SixA is a bacterial phosphohistidine phosphatase. The site considered here lay mostly in its C-terminal part, where a strand, a short helix and nearby loops presented both nonpolar and charged side chains to a 74-residue minibinder.

Target sequence: MDLYLVRHANAHDRDPERWPDDSLRPLTPQGEEDFRRSANGLARLAPRVDVLLSSPFERAWRTAELLAEKEGWPDPKSWTPLEPTLPPEKAAYALEAYEEADFVAVVGHRPGLHELASYLLTGEADGAEITIKKGGVVCVRFSGPFAPGAGQLRWLATPKILRAMTGE

Starting binder sequence: SIDGDTLSPEKSDGTKVEIDLTLYSHMDILTLRLKDGTIITTILLVRKDDLADLNVKVTEDPDGKSSAELENLL

The predicted pose of the binder on its target:
């Protein structure tokens, strides 16, 4: 299984007057435009995805919708284990249901997404220091059974290099 | 290592691989540091033309030994 861990695209700064419910805080217009370009590059690296899972929070969900526009990518499924406050062990356990899929993509938030990447690579949520930029992607490969610490880092891509893949 | 227009990773068997960076338009170098002192560096290279994008993953263990893995991504 290849697992693509996507950090949501650039969102507006936190503003309790505009978005008293922070789960509704959207991507910026520029963040959305830039991520459409990044998604073209990601679709080149990952031309087929079998399962696309996203945090239900607006900024993650909209990022997943932009990915779903790509040929070979499915419609996203709302997936609560990727909410920003949940421990990575919960997301890792829930991913066992998709162990038989060849290509799985997940859209989430810092720090939960970073901790999940570390947990899958090392067996510990703090086992690795990893930077995933907004709109960035980590690919973790499982050559054997899906388990914490059994993941191998395949690649890590910034949104800038993803846009470069399309000649942008 | 990077020296001018050449990237020269060393595989675990001591074999040096030379990569001509002039064939690539963009490069990302990202480092992951593990709690045990292992350092993993990924180098993602985007080719200028008919694209065979390249990933180089260098692993340096706590003893200072390093190895490289190379993968064409397309």
């Amino acid at each position: 299984m290849d697992l693509y861990l996507v950090r949501h695209a650039n969102a507006h700064d936190r503003d309790p007057e505009r978005w008293p419910d922070d789960s509704l805080r959207p991507l910026t217009p520029q963040g959305e435009e830039d991520f459409r370009r990044s998604a073209n590059g990601l679709a080149r690296l990952a031309p087929r995805v079998d399962v696309l899972l996203s945090s239900p929070f607006e900024r993650a969900w909209r990022t997943a919708e932009l990915l779903a526009e790509k040929e070979g990518w499915p419609d996203p499924k709302s997936w609560t284990p990727l909410e920003p406050t949940l421990p990575p062990e919960k997301a890792a356990y829930a991913l066992e249901a998709y162990e038989e899929a060849d290509f799985v993509a997940v859209v989430g938030h810092r720090p939960g997404l970073h901790e999940l990447a570390s947990y899958l690579l090392t067996g510990e949520a703090d086992g690795a220091e990893i930077t995933i930029k907004k709109g960035g992607v980590v690919c973790v490969r499982f050559s054997g059974p899906f388990a914490p610490g059994a993941g191998q880092l395949r690649w890590l891509a910034t949104p800038k290099i993803l846009r470069a893949m399309t000649g942008e | 290592s990077i020296d001018g227009d050449t990237l020269s990773p060393e595989k675990s068997d001591g074999t040096k691989v030379e990569i001509d960076l002039t064939l690539y338009s963009h490069m990302d170098i990202l480092t992951l540091r593990l709690k045990d002192g292992t350092i993993i560096t990924t180098i993602l290279l985007v080719r200028k033309d008919d694209l065979a994008d390249l990933n180089v993953k260098v692993t340096e263990d706590p003893d200072g030994k390093s190895s490289a893995e190379l993968e064409n991504l397309l």

All structures and binding outcomes were computed, not measured. Each trial modified the running best, initially the starting binder, and only improvements were carried forward.

## Trial 1: N55D

Binder Asn55, on strand 5, hydrogen-bonded to the backbone of target Arg154. Predicted affinity after N55D was greatly reduced, and the variant could not be placed reliably on SixA. Aspartate has nearly the same shape as asparagine but lacks its hydrogen-bond donor, so it may have set a negative charge against a backbone carbonyl.

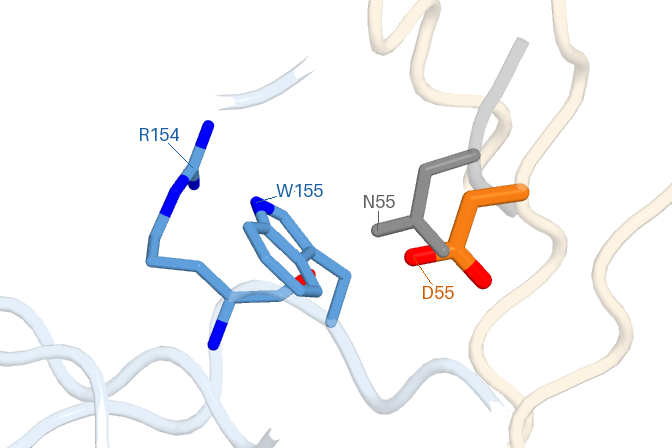
N55D beside target Arg154 and Trp155, with the old side chain gray, the new one orange and target residues blue. Dashes in these pictures mark polar contacts in a single prediction; the discussion ignores those that don't recur across predictions.

## Trial 2: L73E

Binder Leu73, on strand 6, rested against target Leu45 and Trp155. Predicted affinity for the L73E variant went down sharply, and no dependable binding geometry emerged. These nonpolar neighbors probably could not compensate a carboxylate for the water it would shed.

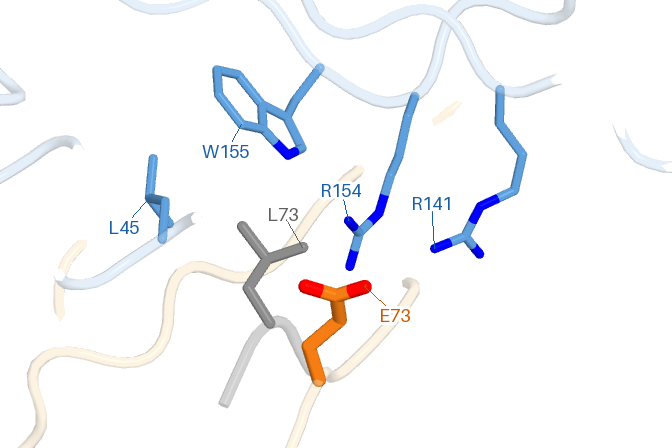
L73E, overlaid on the earlier design's pose, with target Leu45, Arg141, Arg154 and Trp155.

## Trial 3: K35T

From a binder loop, Lys35 formed salt bridges with target Glu124 and Asp126 and lay against Gly127, sharing a backbone hydrogen bond with it. The binder with K35T was a far weaker predicted hit than the running best. Its placement was uncertain, plausibly because a short, neutral threonine could not pair with the acidic loop.

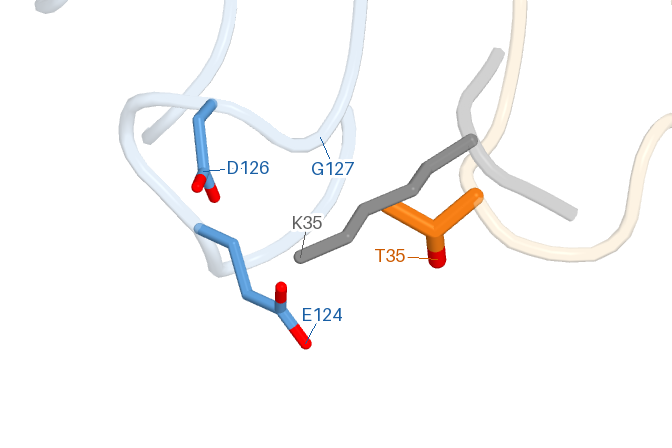
K35T with target Glu124, Asp126 and Gly127.

## Trial 4: L44K/L51R

Binder Leu44, on strand 4, touched target Ala157, Ile161 and Met165, while binder Leu51, on strand 5, met target Arg44 through packing and a backbone hydrogen bond. Modelled affinity after L44K/L51R was much reduced, with no trustworthy complex. Lysine may have brought charge into a nonpolar patch, or arginine may have repelled Arg44; the trial could not separate the two.

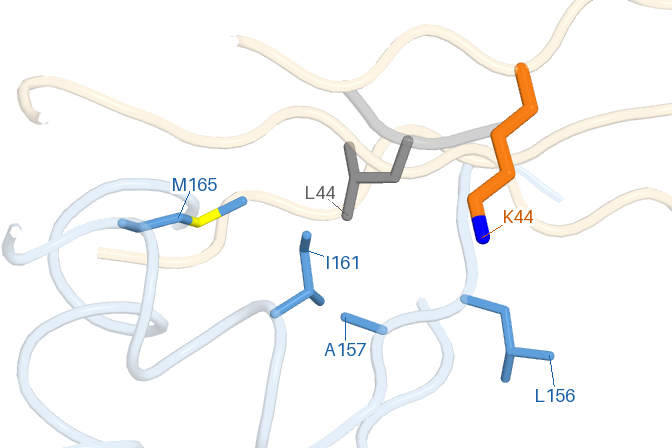
L44K, overlaid on the earlier design's pose, with target Leu156, Ala157, Ile161 and Met165.

## Trial 5: L30N/R33K

On binder strand 3, Leu30 contacted target Leu156 and Thr158, and Arg33 paired backbone to backbone with target Glu129. Predicted affinity for the L30N/R33K variant stayed about the same, so neither substitution was kept. Asn30 retained only Leu156, and binder Leu44 lost target Ala157. Lys33 preserved the backbone bond, which does not directly involve the side chain.

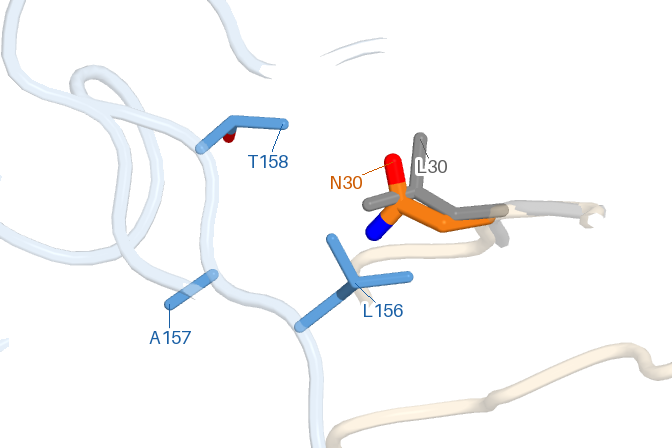
L30N with target Leu156, Ala157 and Thr158.

## Trial 6: R33A/T42F

Binder Arg33 had its backbone bond to target Glu129, and binder Thr42, on strand 4, touched target Leu153. R33A/T42F gave a weaker predicted hit than the running best, without a well-defined pose. The phenyl ring may have crowded the interface, or alanine may have supported the strand less well.

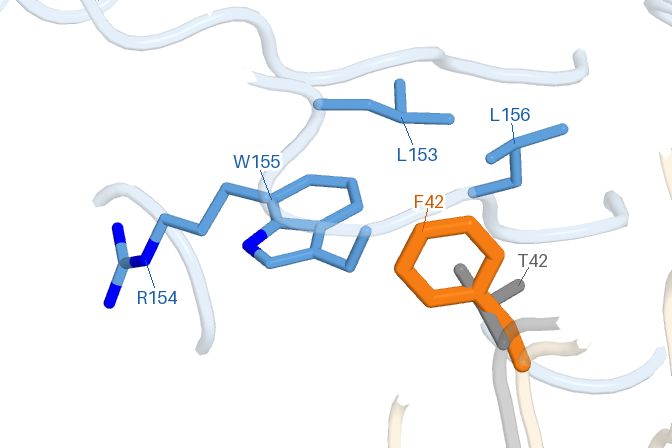
T42F with target Leu153, Arg154, Trp155 and Leu156.

## Trial 7: L32I

Binder Leu32, on strand 3, lay against target Ala128 and Ile130. Predicted affinity after L32I was improved, and the variant became the running best. Ile32 kept Ile130 and exchanged Ala128 for target Leu153. Its β-branched shape may have suited both the strand and this pair of larger nonpolar partners.

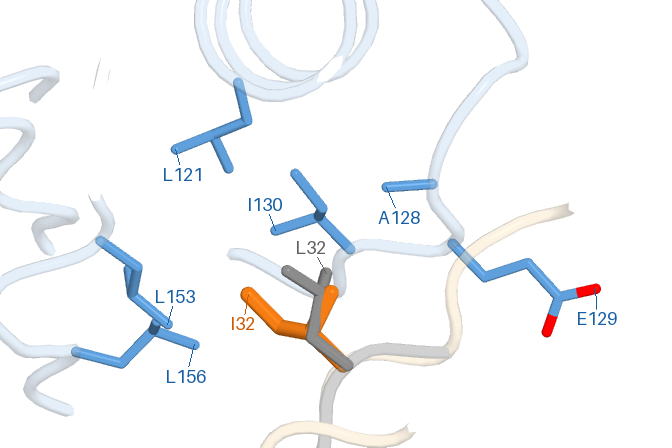
L32I with target Leu121, Ala128, Glu129, Ile130, Leu153 and Leu156.

## Trial 8: D53V

Binder Asp53, on strand 5, formed a salt bridge with target Arg44. Predicted affinity for the D53V variant went up, and the substitution joined L32I in the running best.

Val53 touched target Met165, suggesting that nonpolar packing was worth more here than the ion pair. Neighbors shifted too: binder His26, Val46 and Leu51 picked up contacts with target Ile161, Ala164 and Arg44, respectively, while binder Leu44 and Glu71 lost packing against target Met165 and Arg154.

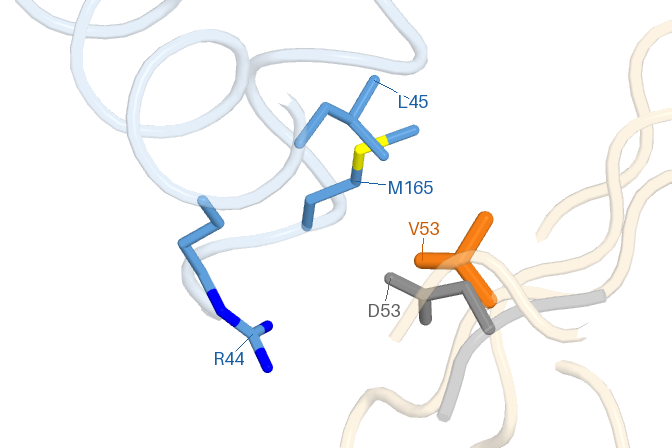
D53V with target Arg44, Leu45 and Met165.

## Trial 9: L74Y

The binder's C-terminal Leu74 leaned on target Arg44 and Leu45. With L74Y, it was predicted to be a hit comparable to the running best, and leucine stayed. Tyr74 touched only Arg44, and binder Val46 lost target Ala164, but binder Val53 reached Leu45, perhaps compensating.

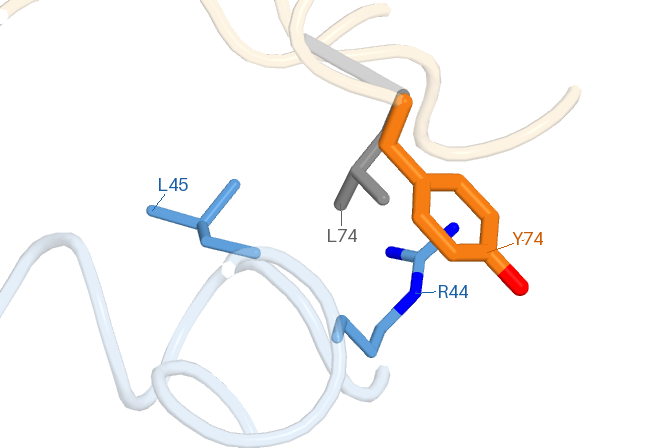
L74Y with target Arg44 and Leu45.

## Trial 10: L51F

Binder Leu51 now touched target Thr166 and Gly167, with its backbone hydrogen-bonded to target Arg44. Computed affinity after L51F was essentially unchanged. Phe51 contacted target Met165 and Gly167 without that hydrogen bond, apparently an even exchange.

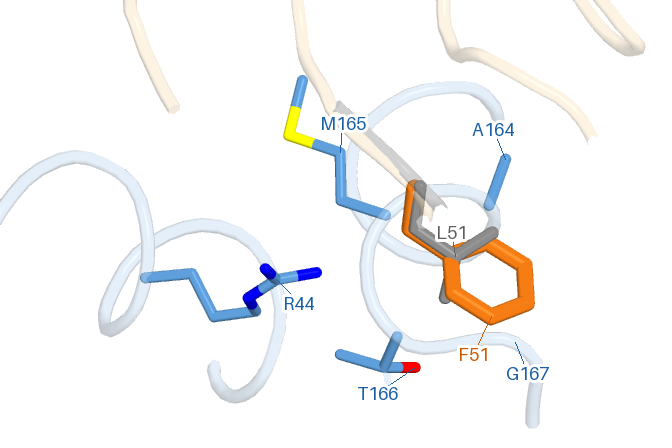
L51F with target Arg44, Ala164, Met165, Thr166 and Gly167.

## Trial 11: L73S

Binder Leu73 still sat against target Leu45 and Trp155. Predicted affinity for the L73S variant went down. Serine made no persistent contact, and binder Leu74 lost target Arg44, although binder Ile40 and Val53 gained target Leu153 and Leu45, respectively. Together with L73E, this suggested that nonpolar bulk mattered here, since even an uncharged polar replacement was costly.

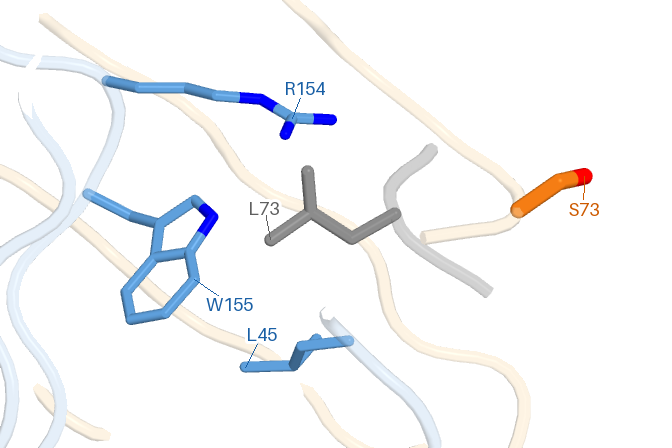
L73S with target Leu45, Arg154 and Trp155.

## Trial 12: I32L

Binder Ile32 now contacted target Ile130, Leu153 and Leu156. The reversion I32L gave a predicted hit comparable to the running best, so isoleucine remained. Leu32 returned to target Ala128 and Ile130. The contacts did not explain why isoleucine's earlier advantage disappeared; it may have depended on the residue at binder position 53.

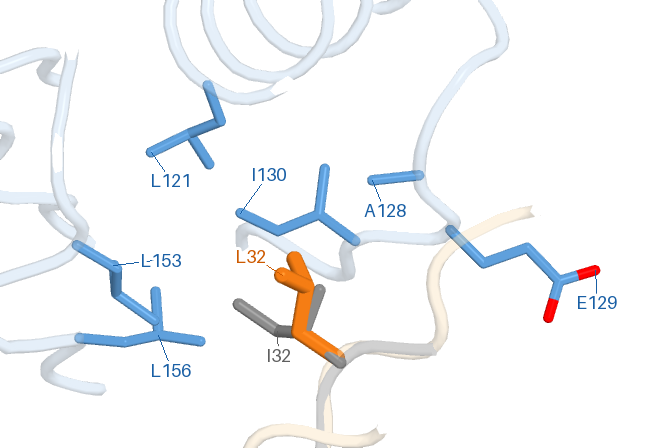
I32L with target Leu121, Ala128, Glu129, Ile130, Leu153 and Leu156.

## Trial 13: T42I/V53Y

Binder Thr42 only grazed target Leu153 and Leu156, while binder Val53 touched target Met165. Predicted affinity after T42I/V53Y was greatly reduced.

Yet Ile42 contacted Leu153, and Tyr53 reached target Leu45, Ile161 and Met165 and hydrogen-bonded to the Leu156 backbone. Binder Asn55 also gained target Trp155, but binder His26, Leu34 and Leu51 lost target Ile161, Thr122 and Thr166, respectively. Added bulk at either position may have made local contacts at the expense of the wider fit.

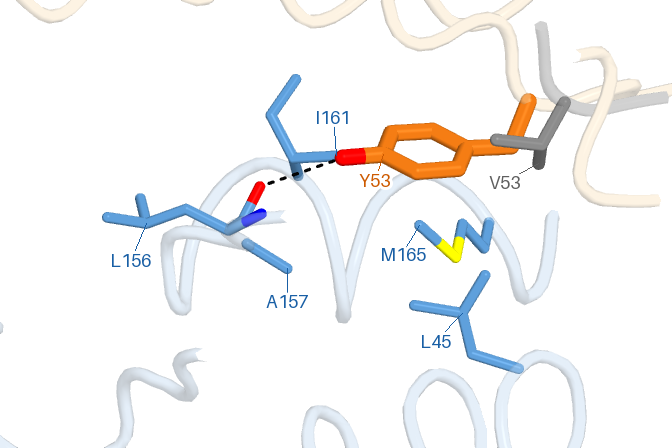
V53Y with target Leu45, Leu156, Ala157, Ile161 and Met165.

## Trial 14: L30N/I32V

Binder Leu30 touched target Leu156, and binder Ile32 touched target Ile130, Leu153 and Leu156. Predicted affinity for the L30N/I32V variant went up, and both substitutions were carried forward with D53V.

Asn30 kept Leu156, and Val32 kept Ile130 and Leu153. Binder Asp28 gained a hydrogen bond to the target Thr158 backbone, and binder Ile40 reached Leu153. Trimming the side chains may have let the sheet settle closer, although neither substitution could be credited alone.

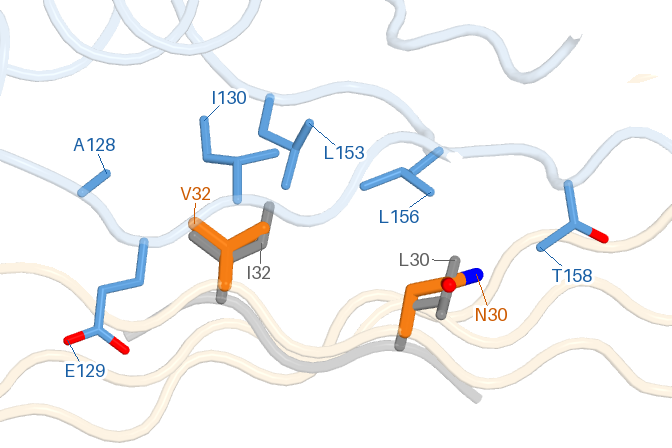
L30N/I32V with target Ala128, Glu129, Ile130, Leu153, Leu156 and Thr158.

## Trial 15: L44D

Binder Leu44 lay against target Ala157 and Ile161. The binder with L44D was a weaker predicted hit than the running best. Asp44 merely brushed target Leu156 and Ile161, and binder His26, Asp28 and Ile40 also lost interactions. This patch probably disfavored charge of either sign, consistent with the earlier variant containing L44K.

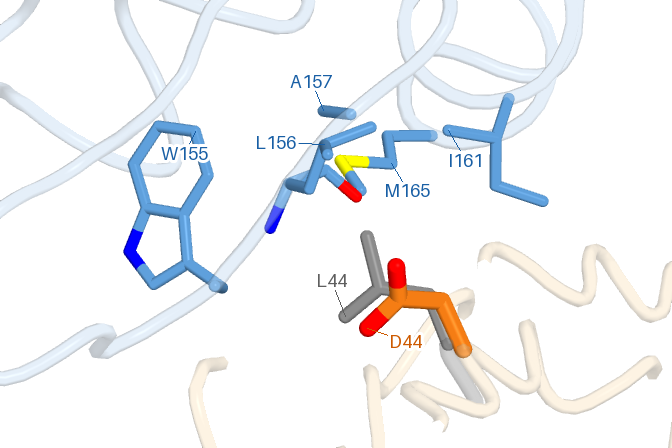
L44D with target Trp155, Leu156, Ala157, Ile161 and Met165.

## Trial 16: V32N

Binder Val32 contacted target Ile130 and Leu153. Modelled affinity after V32N was reduced, and Asn32 retained only Ile130. Leucine, isoleucine and valine had all been accommodated, so nonpolar character seemed more important here than exact shape.

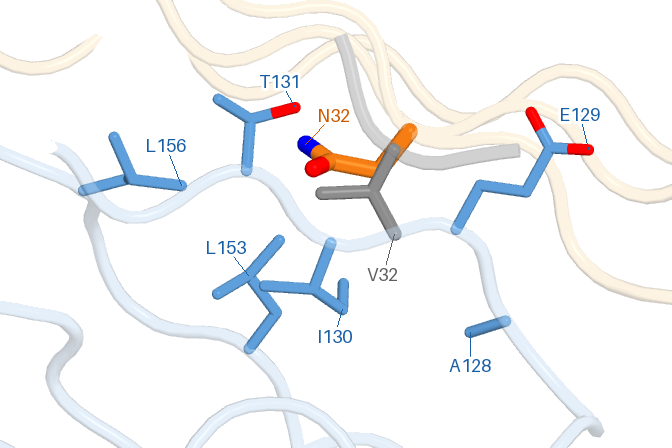
V32N with target Ala128, Glu129, Ile130, Thr131, Leu153 and Leu156.

## Trial 17: D50P

Asp50, in a binder loop, made only glancing contact with target Arg44. Predicted affinity for the D50P variant stayed about the same. Pro50 had no lasting partner, while binder Lys48 gained target Ala164. Binder Leu51 traded its hydrogen bond and previous packing for packing against target Arg44 and Met165. This edge of the interface appeared to tolerate rearrangement.

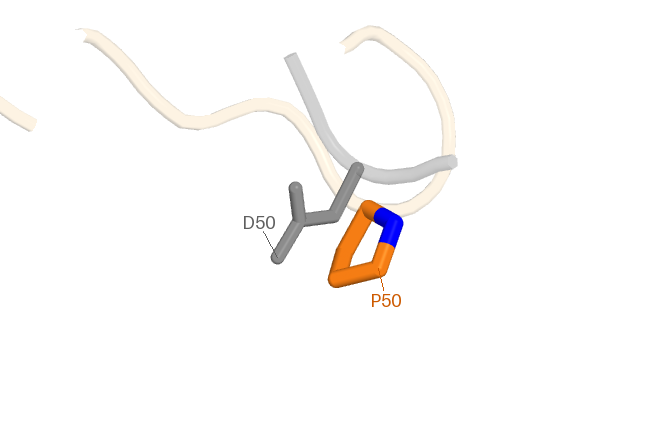
D50P, with no target residue near enough to be drawn.

## Trial 18: L34F

Binder Leu34, on strand 3, rested on target Thr122 and Ala128. L34F gave a predicted hit comparable to the running best and was not kept. Phe34 held both contacts and added target Leu121, but binder Thr42 lost target Leu153, possibly cancelling the gain.

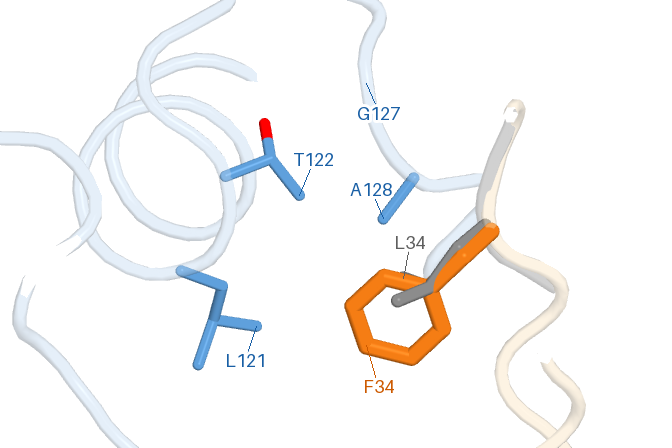
L34F with target Leu121, Thr122, Gly127 and Ala128.

## The resulting design

The overall best came from trial 14. It differed from the start by L30N/L32V/D53V and was predicted to bind far better, with a confidently modelled interface.

Final binder sequence: SIDGDTLSPEKSDGTKVEIDLTLYSHMDINTVRLKDGTIITTILLVRKDDLAVLNVKVTEDPDGKSSAELENLL

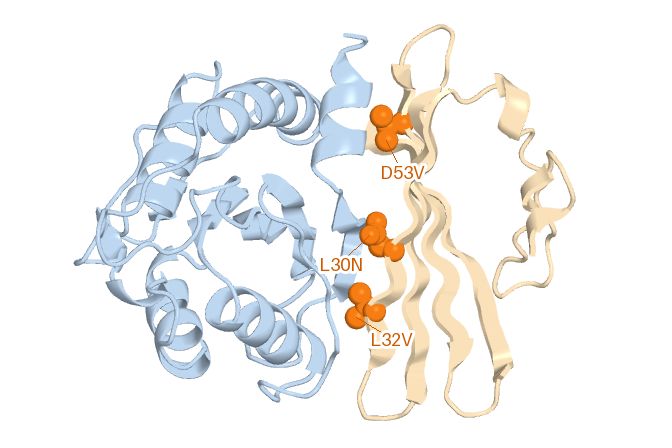
The final complex, with the target pale blue, the binder pale orange and side chains that differ from the start as orange spheres.

Against SixA, the predictions favored moderately sized aliphatic side chains on the binder: valine or a similar residue at 32 against target Ile130 and Leu153, leucine at 44 against Ala157 and Ile161, valine at 53 against Met165, and leucine at 73 against Leu45 and Trp155. They also favored keeping binder Lys35 beside target Glu124 and Asp126, and binder Asn55 at the target Arg154 backbone. Binder Asp28 and Glu71 made further polar links, to target Thr158 and Arg154, but were never varied.

Binder positions 34, 50, 51 and 74 accepted the replacements tried without predicted benefit, and position 30 accommodated asparagine. The predictions argued against polar or charged residues at 32, 44 and 73, removing the positive charge at 35, introducing a negative one at 55, and enlarging 42 and 53 together.